Client: The target is a DNA-binding helix-turn-helix protein from Phascolarctobacterium, possibly a single domain of it: MFAEKYRSIGLNILYYRRLKGLSQEALSIKAGLTRSYISKIERGAARCGLEVFFLIAQALEVDPAELISDLPPGTESAQK

The starting nanobody is: QVQLQESGGGLVQPGGSLRLSCAASGDFDSIDLVGWYRQAPGHQRELVAVKPSGRYGGYTESVKGRFTISRDNARKMVYLQMNSLKPEDTAVYYCNAASAYPYSPSGEVIDYWGQGTQVTVSS

Modelled complex:
Amino acid sequence: MFAEKYRSIGLNILYYRRLKGLSQEALSIKAGLTRSYISKIERGAARCGLEVFFLIAQALEVDPAELISDLPPGTESAQK
Amino acid sequence: QVQLQESGGGLVQPGGSLRLSCAASGDFDSIDLVGWYRQAPGHQRELVAVKPSGRYGGYTESVKGRFTISRDNARKMVYLQMNSLKPEDTAVYYCNAASAYPYSPSGEVIDYWGQGTQVTVSS
């Protein structure tokens, strides 16, 4: 049931990390986590709890709602 | 494994438009994130646009409202529509495709890159 949702959250984290110009290592340092754990989260291989989730959102400087959303804002082409 | 080839670069006047194309071969369906980067002489490569599979794209601030990234899975293509071009947009543009598959030895996302296409905006 929720595996697809965790994969979606991981993809959003990957997306925002790249948009912000951060490596996995840089994000892990900012969030107080390991790079390995960030990698697992981005791939949907780890199901982080709420505290880790909010630490990542804070480190990315994005609204946590954007990490849960299936449709991040930003382009008219996504309608297709 | 994915191979990428860009096309559509060229010389254009300020205010003009170009559409960059990126043809993918190989396992394009495994690609989670596509993007465009650019590198001007004397500068580091910088992000232009990034788009998750099946979702809206994001853009660096200097190109918002002028550039649009899109992905066509049936044709295995990534596009960058560039409008209202400025001399500051002059660079080599690189197509990027990324897979978050777990088999990278470093644990990092696996990236594929094209060879680049030159865009020159001059008055």

Consultant: All structures and binding outcomes here are computed from models of the complex, not measured.

Client: Numbering the nanobody sequentially, how would S106G and D111K change its interaction with the target?

Consultant: They would weaken it greatly, by prediction, leaving no reliable pose. In CDR3, the backbone of S106 originally hydrogen-bonds to target R35, and D111 forms a salt bridge with target R18. Lysine may repel that arginine, though the glycine could also contribute.

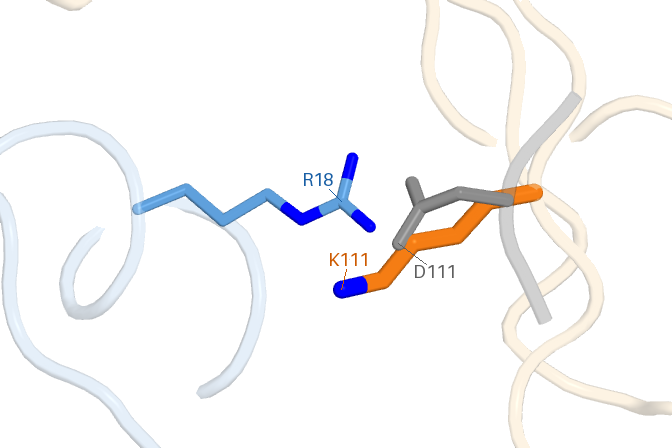
D111K beside target R18, with the old side chain gray, the new one orange and target residues blue. Dashes in these pictures mark polar contacts in a single prediction; some don't hold up in repeat predictions, and the text doesn't count them.

Client: What would you expect from L33W with D111E?

Consultant: Expect much weaker binding, with no dependable placement. L33 in CDR1 rests against target L14, Y15 and R18, where tryptophan may be too bulky. Glutamate keeps the charge that suits R18 but lengthens the side chain, so either substitution could be responsible.

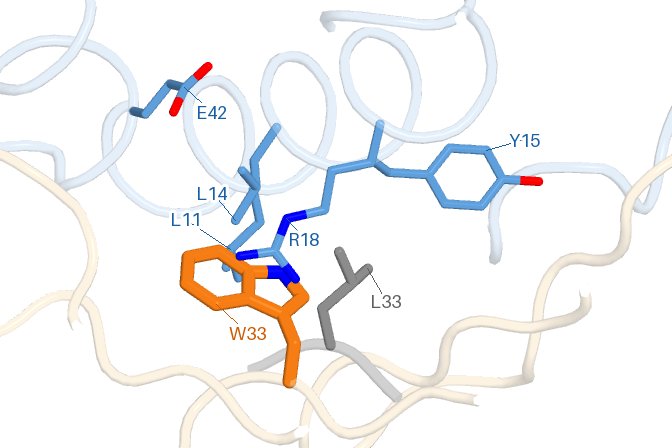
L33W near target L11, L14, Y15 and R18.

Client: Evaluate the effect of G58L and P102G on affinity.

Consultant: Predicted affinity decreases, and the binder shifts. In CDR2, G58's backbone hydrogen bond to target Y15 gives way to leucine packing against target Y16. In CDR3, glycine loses proline's contact with target R43. Binder V50 and P52 also leave target L19 and L11, respectively.

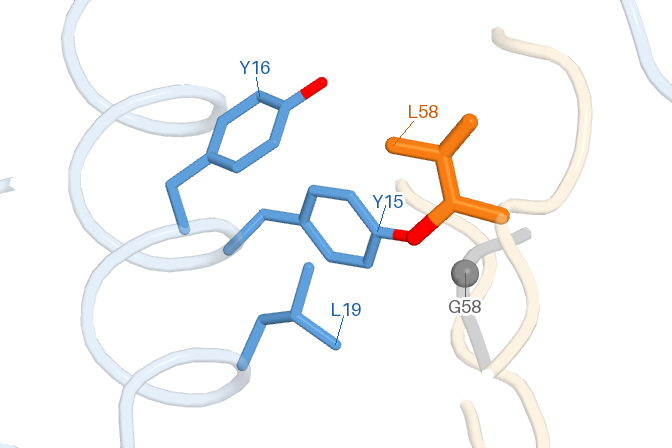
G58L with target Y15, Y16 and L19.

Client: How would R55Q, G58D and Y101A change the interaction?

Consultant: They would weaken it sharply in the model, which finds no convincing pose. Binder R55 hydrogen-bonds to target S8 and N12 and lies against P72, which shorter glutamine may not manage. Aspartate puts a charge where G58 meets target Y15. Binder Y101 only grazes target R43 to begin with.

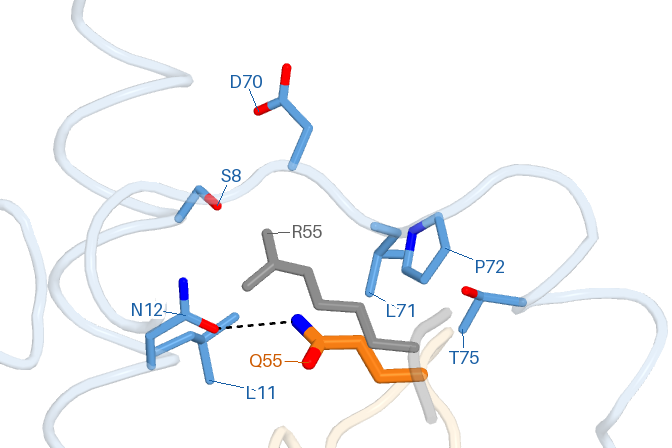
R55Q near target S8, N12 and P72.

Client: What should I expect from G54H, G107Q and D111M?

Consultant: Expect far weaker binding, again without a trustworthy pose. Binder G54 has no consistent contact, but G107's backbone hydrogen-bonds to target S39 and R43, a close approach that glutamine might obstruct. Methionine also cannot replace D111's salt bridge with target R18.

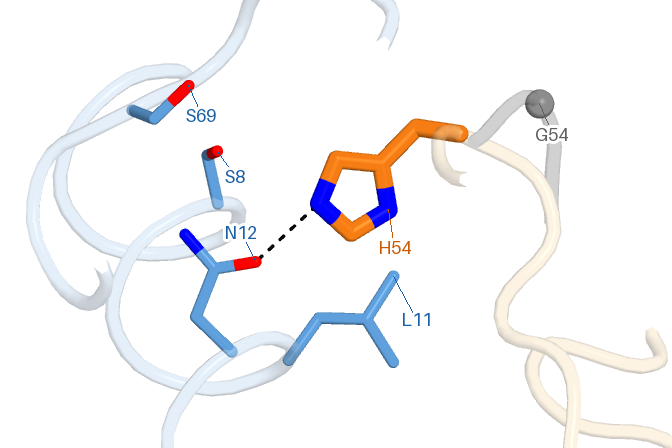
G54H near target S8, L11, N12 and S69.

Client: Evaluate V50I together with A100V.

Consultant: Computed affinity increases, making this the working design. In CDR2, isoleucine keeps V50's packing against target Y15 and L19 and also reaches R18. In CDR3, valine meets target R43 as alanine does, perhaps covering more of its hydrocarbon stem. The gain comes despite binder N96 losing its hydrogen bond to R18.

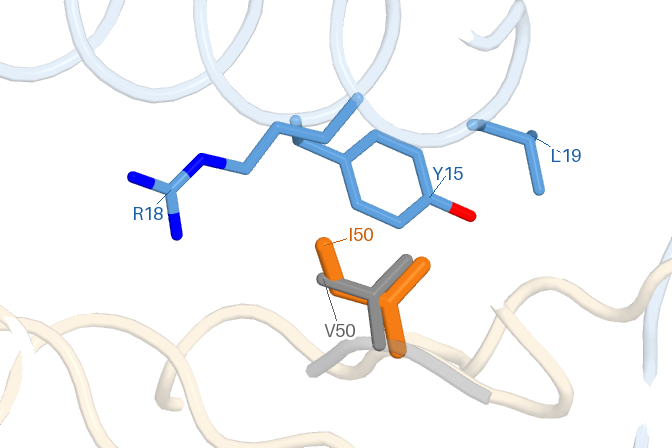
V50I beside target Y15, R18 and L19.

Client: How would L33N, Y56R and S104N affect that design?

Consultant: They would weaken predicted binding considerably. Binder L33 nestles against target L11, L14 and Y15, while polar asparagine only brushes L14 and Y15, a plausible cost on a hydrophobic patch. Arginine at 56 trades target P73 and G74 for A78. Position 104 stays marginal, and binder G107 loses its hydrogen bond to target R43.

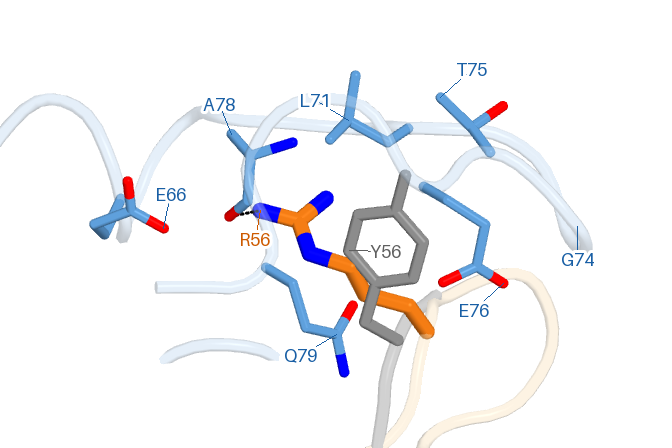
Y56R near target G74, T75, E76 and A78.

Client: What would you expect with R55W and Y59L?

Consultant: Expect weaker binding. Here binder R55 hydrogen-bonds to target N12 and the backbone of S69, and leans on D70. Tryptophan settles against target L71 and P72 instead, and that packing may not repay the lost polar bonds. Either residue at 59 only skims target L19.

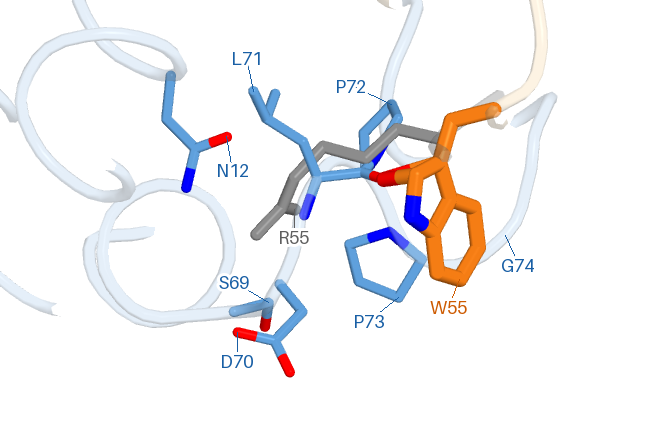
R55W with target N12, S69, D70, L71 and P72.

Client: Evaluate D32N, I50V and V109I.

Consultant: Predicted affinity increases, and this becomes the working design, retaining V100. Isoleucine at 109 in CDR3 keeps valine's contact with target L14 and extends to E42, a possible source of the gain. Asparagine at 32 touches target L11 less than aspartate does. Position 50 reverts to valine and lets go of target R18, so isoleucine there seems dispensable.

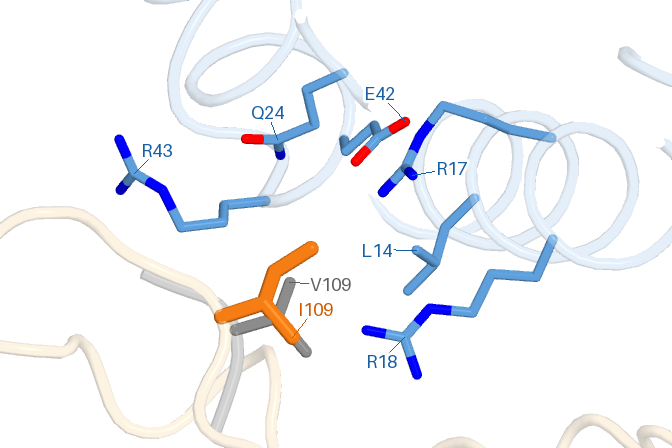
V109I near target L14, R18, E42 and R43.

Client: How would V50Y, Y56W and Y101D change the interaction?

Consultant: They would weaken it severely, as modelled, with no credible pose. Tyrosine may overfill V50's place against target Y15 and L19. Tryptophan enlarges a residue resting on target A78, and aspartate removes the ring that now lies against target R7 and R43. Their effects cannot be separated here.

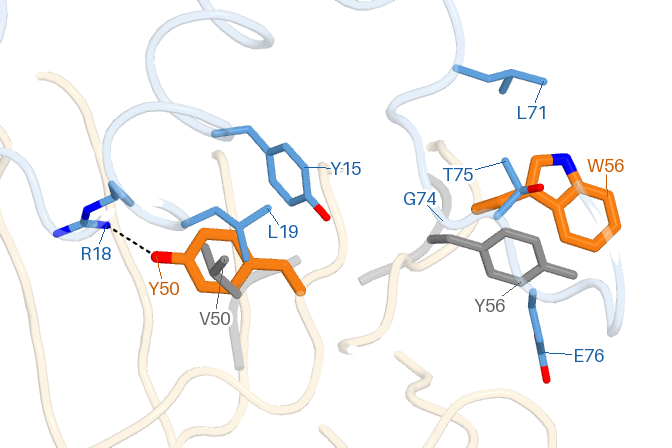
Y56W and V50Y near target Y15, L19, L71 and G74.

Client: What would you expect from G57S and E108K?

Consultant: Expect much weaker binding. E108 in CDR3 forms a salt bridge with target R35, whereas lysine makes only glancing contact with target S39 and R43. Reversing the charge beside these arginines is the likelier cause, since binder position 57 hardly meets target Y15 before or after.

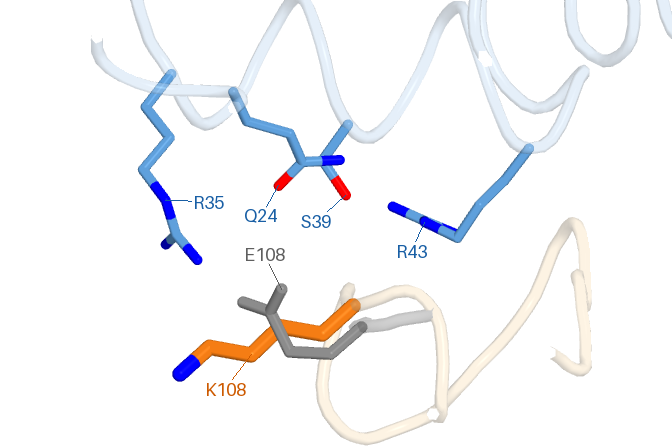
E108K near target R35, S39 and R43.

Client: Evaluate N32F with Y59S.

Consultant: Modelled affinity decreases steeply. Phenylalanine at 32 packs against target L11 and L14, where asparagine has little contact, and position 59 remains peripheral. However, the binder loses framework L47's contact with target L19, E108's salt bridge with target R35 and I109's contact with target E42. A local gain may be unsettling the wider fit.

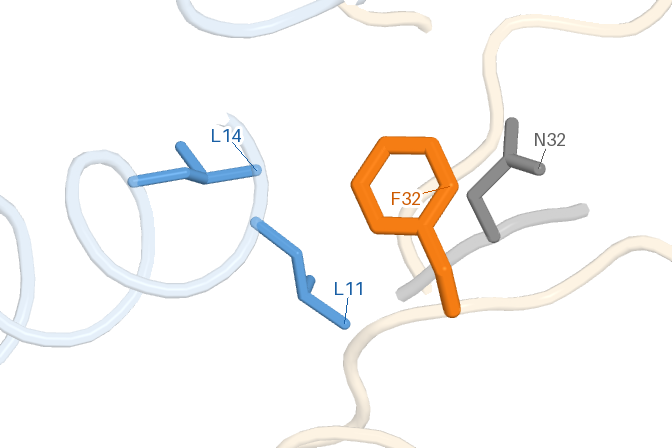
N32F beside target L11 and L14.

Client: How would G58A and Y101D change things?

Consultant: They would weaken the predicted interaction greatly. Alanine contacts target Y15 and L19 but loses G58's backbone hydrogen bond to Y15, suggesting that even a methyl group disturbs this approach. Aspartate at 101 gives up tyrosine's packing against target R7 and R43, keeping only a faint touch on R43.

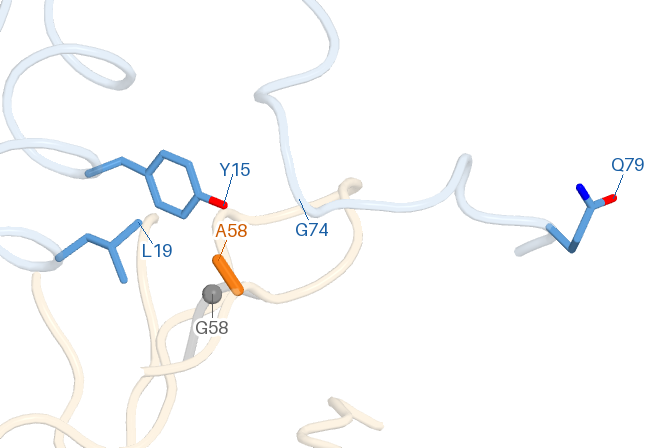
G58A near target Y15 and L19.

Client: What should I expect from G57L, A98N and V100L?

Consultant: Expect far weaker binding, with no well-defined pose. Binder G57 lightly touches target Y15 and Q79, A98 just reaches target R18, and V100 sits against target R43. Every substitution adds bulk, so crowding is possible, but the contacts don't single out a cause.

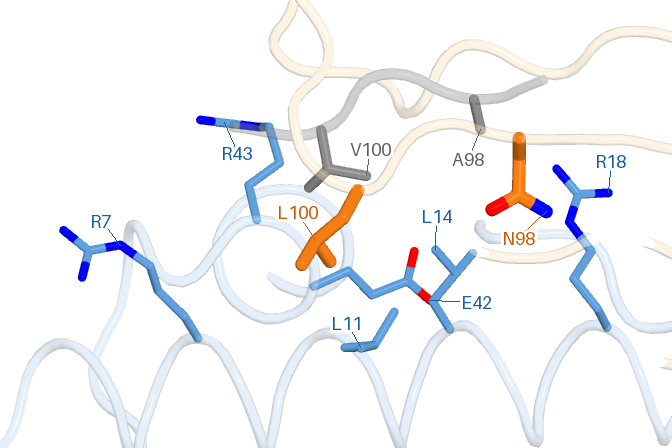
V100L and A98N near target L14, R18, E42 and R43.

Client: Evaluate Y56V and I109K.

Consultant: Computed affinity falls a long way. Lysine replaces I109's packing against target L14 and E42 with a positive charge close to target R17 and R18, which probably repel it. Valine at 56 also loses tyrosine's contact with target A78 and scarcely reaches Y15 and E76.

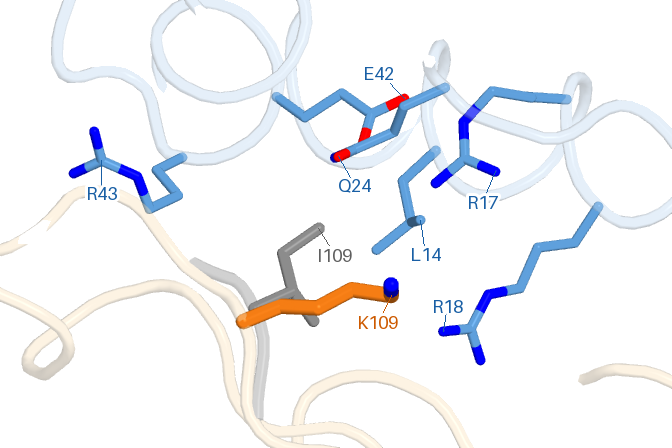
I109K near target L14, R17, R18 and E42.

Client: How would P52H and Y101D change the interaction?

Consultant: They would strengthen it, by prediction, giving a new working design. Histidine in CDR2 preserves proline's packing against target L11 and Y15 and adds a hydrogen bond to N12. D101 exchanges tyrosine's packing for a backbone hydrogen bond to target R43. Binder K51 gains a salt bridge with target E76, and N32 settles against target L11. Y101D also appears in designs that fare badly, so its effect may depend on its partners.

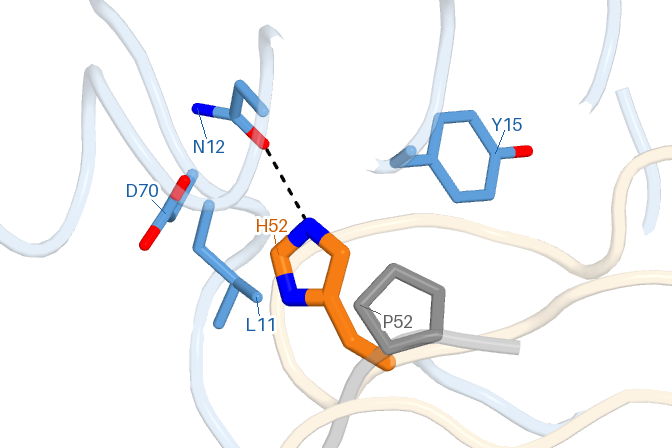
P52H with target L11, N12 and Y15.

Client: What would you expect from V100G and I109F?

Consultant: Expect much weaker binding. Glycine nearly abandons V100's contact with target R43, while phenylalanine meets target L14, E42 and R43 just as isoleucine does. Binder D101 loses its hydrogen bond to R43, and K51 its salt bridge with target E76. Removing valine may loosen CDR3, though the larger ring could also displace it.

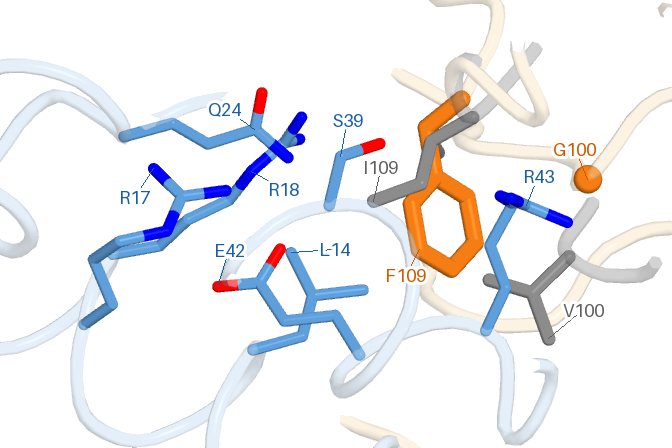
I109F and V100G near target L14, E42 and R43.

Client: Which design comes out best overall?

Consultant: The one carrying D32N, P52H, A100V, Y101D and V109I. It has a confidently modelled interface and is predicted to bind far better than the start: QVQLQESGGGLVQPGGSLRLSCAASGDFDSINLVGWYRQAPGHQRELVAVKHSGRYGGYTESVKGRFTISRDNARKMVYLQMNSLKPEDTAVYYCNAASVDPYSPSGEIIDYWGQGTQVTVSS

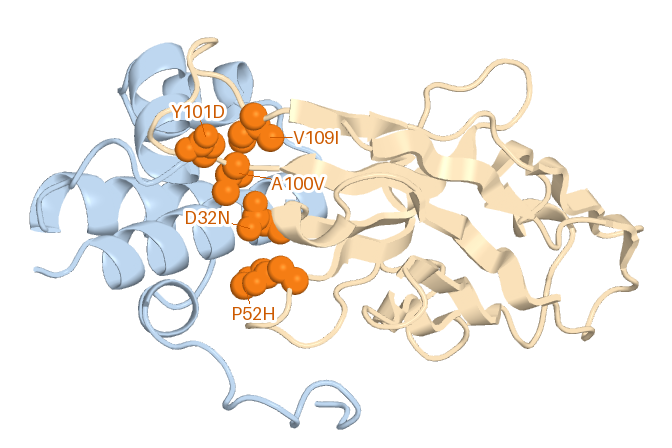
The final complex, with the target pale blue, the binder pale orange and side chains that differ from the start as orange spheres.

Client: So what does this target want from a binder?

Consultant: The predictions favor moderately sized hydrophobic side chains against the target's L11, L14, Y15 and L19 patch, supplied by binder L33, L47, V50 and I109. At its edge, they favor polar groups: binder H52 bonds to target N12, R55 to target E66 and S69, and K51 to target E76. Binder Y56 rests against target L71, Q79 and K80.

Facing the target's arginines, they favor acidic residues, with binder D111 at R18 and E108 at R35. Target R43 is held by packing from V100 and backbone hydrogen bonds from D101, P102 and G107. Glycine appears to suit binder positions 58 and 107, where the backbone bonds to the target.

They disfavor lysine at 108, 109 or 111, large rings at 32, 33 or 50, and giving up R55's hydrogen bonds. Because every substitution comes with others, these preferences remain inferences.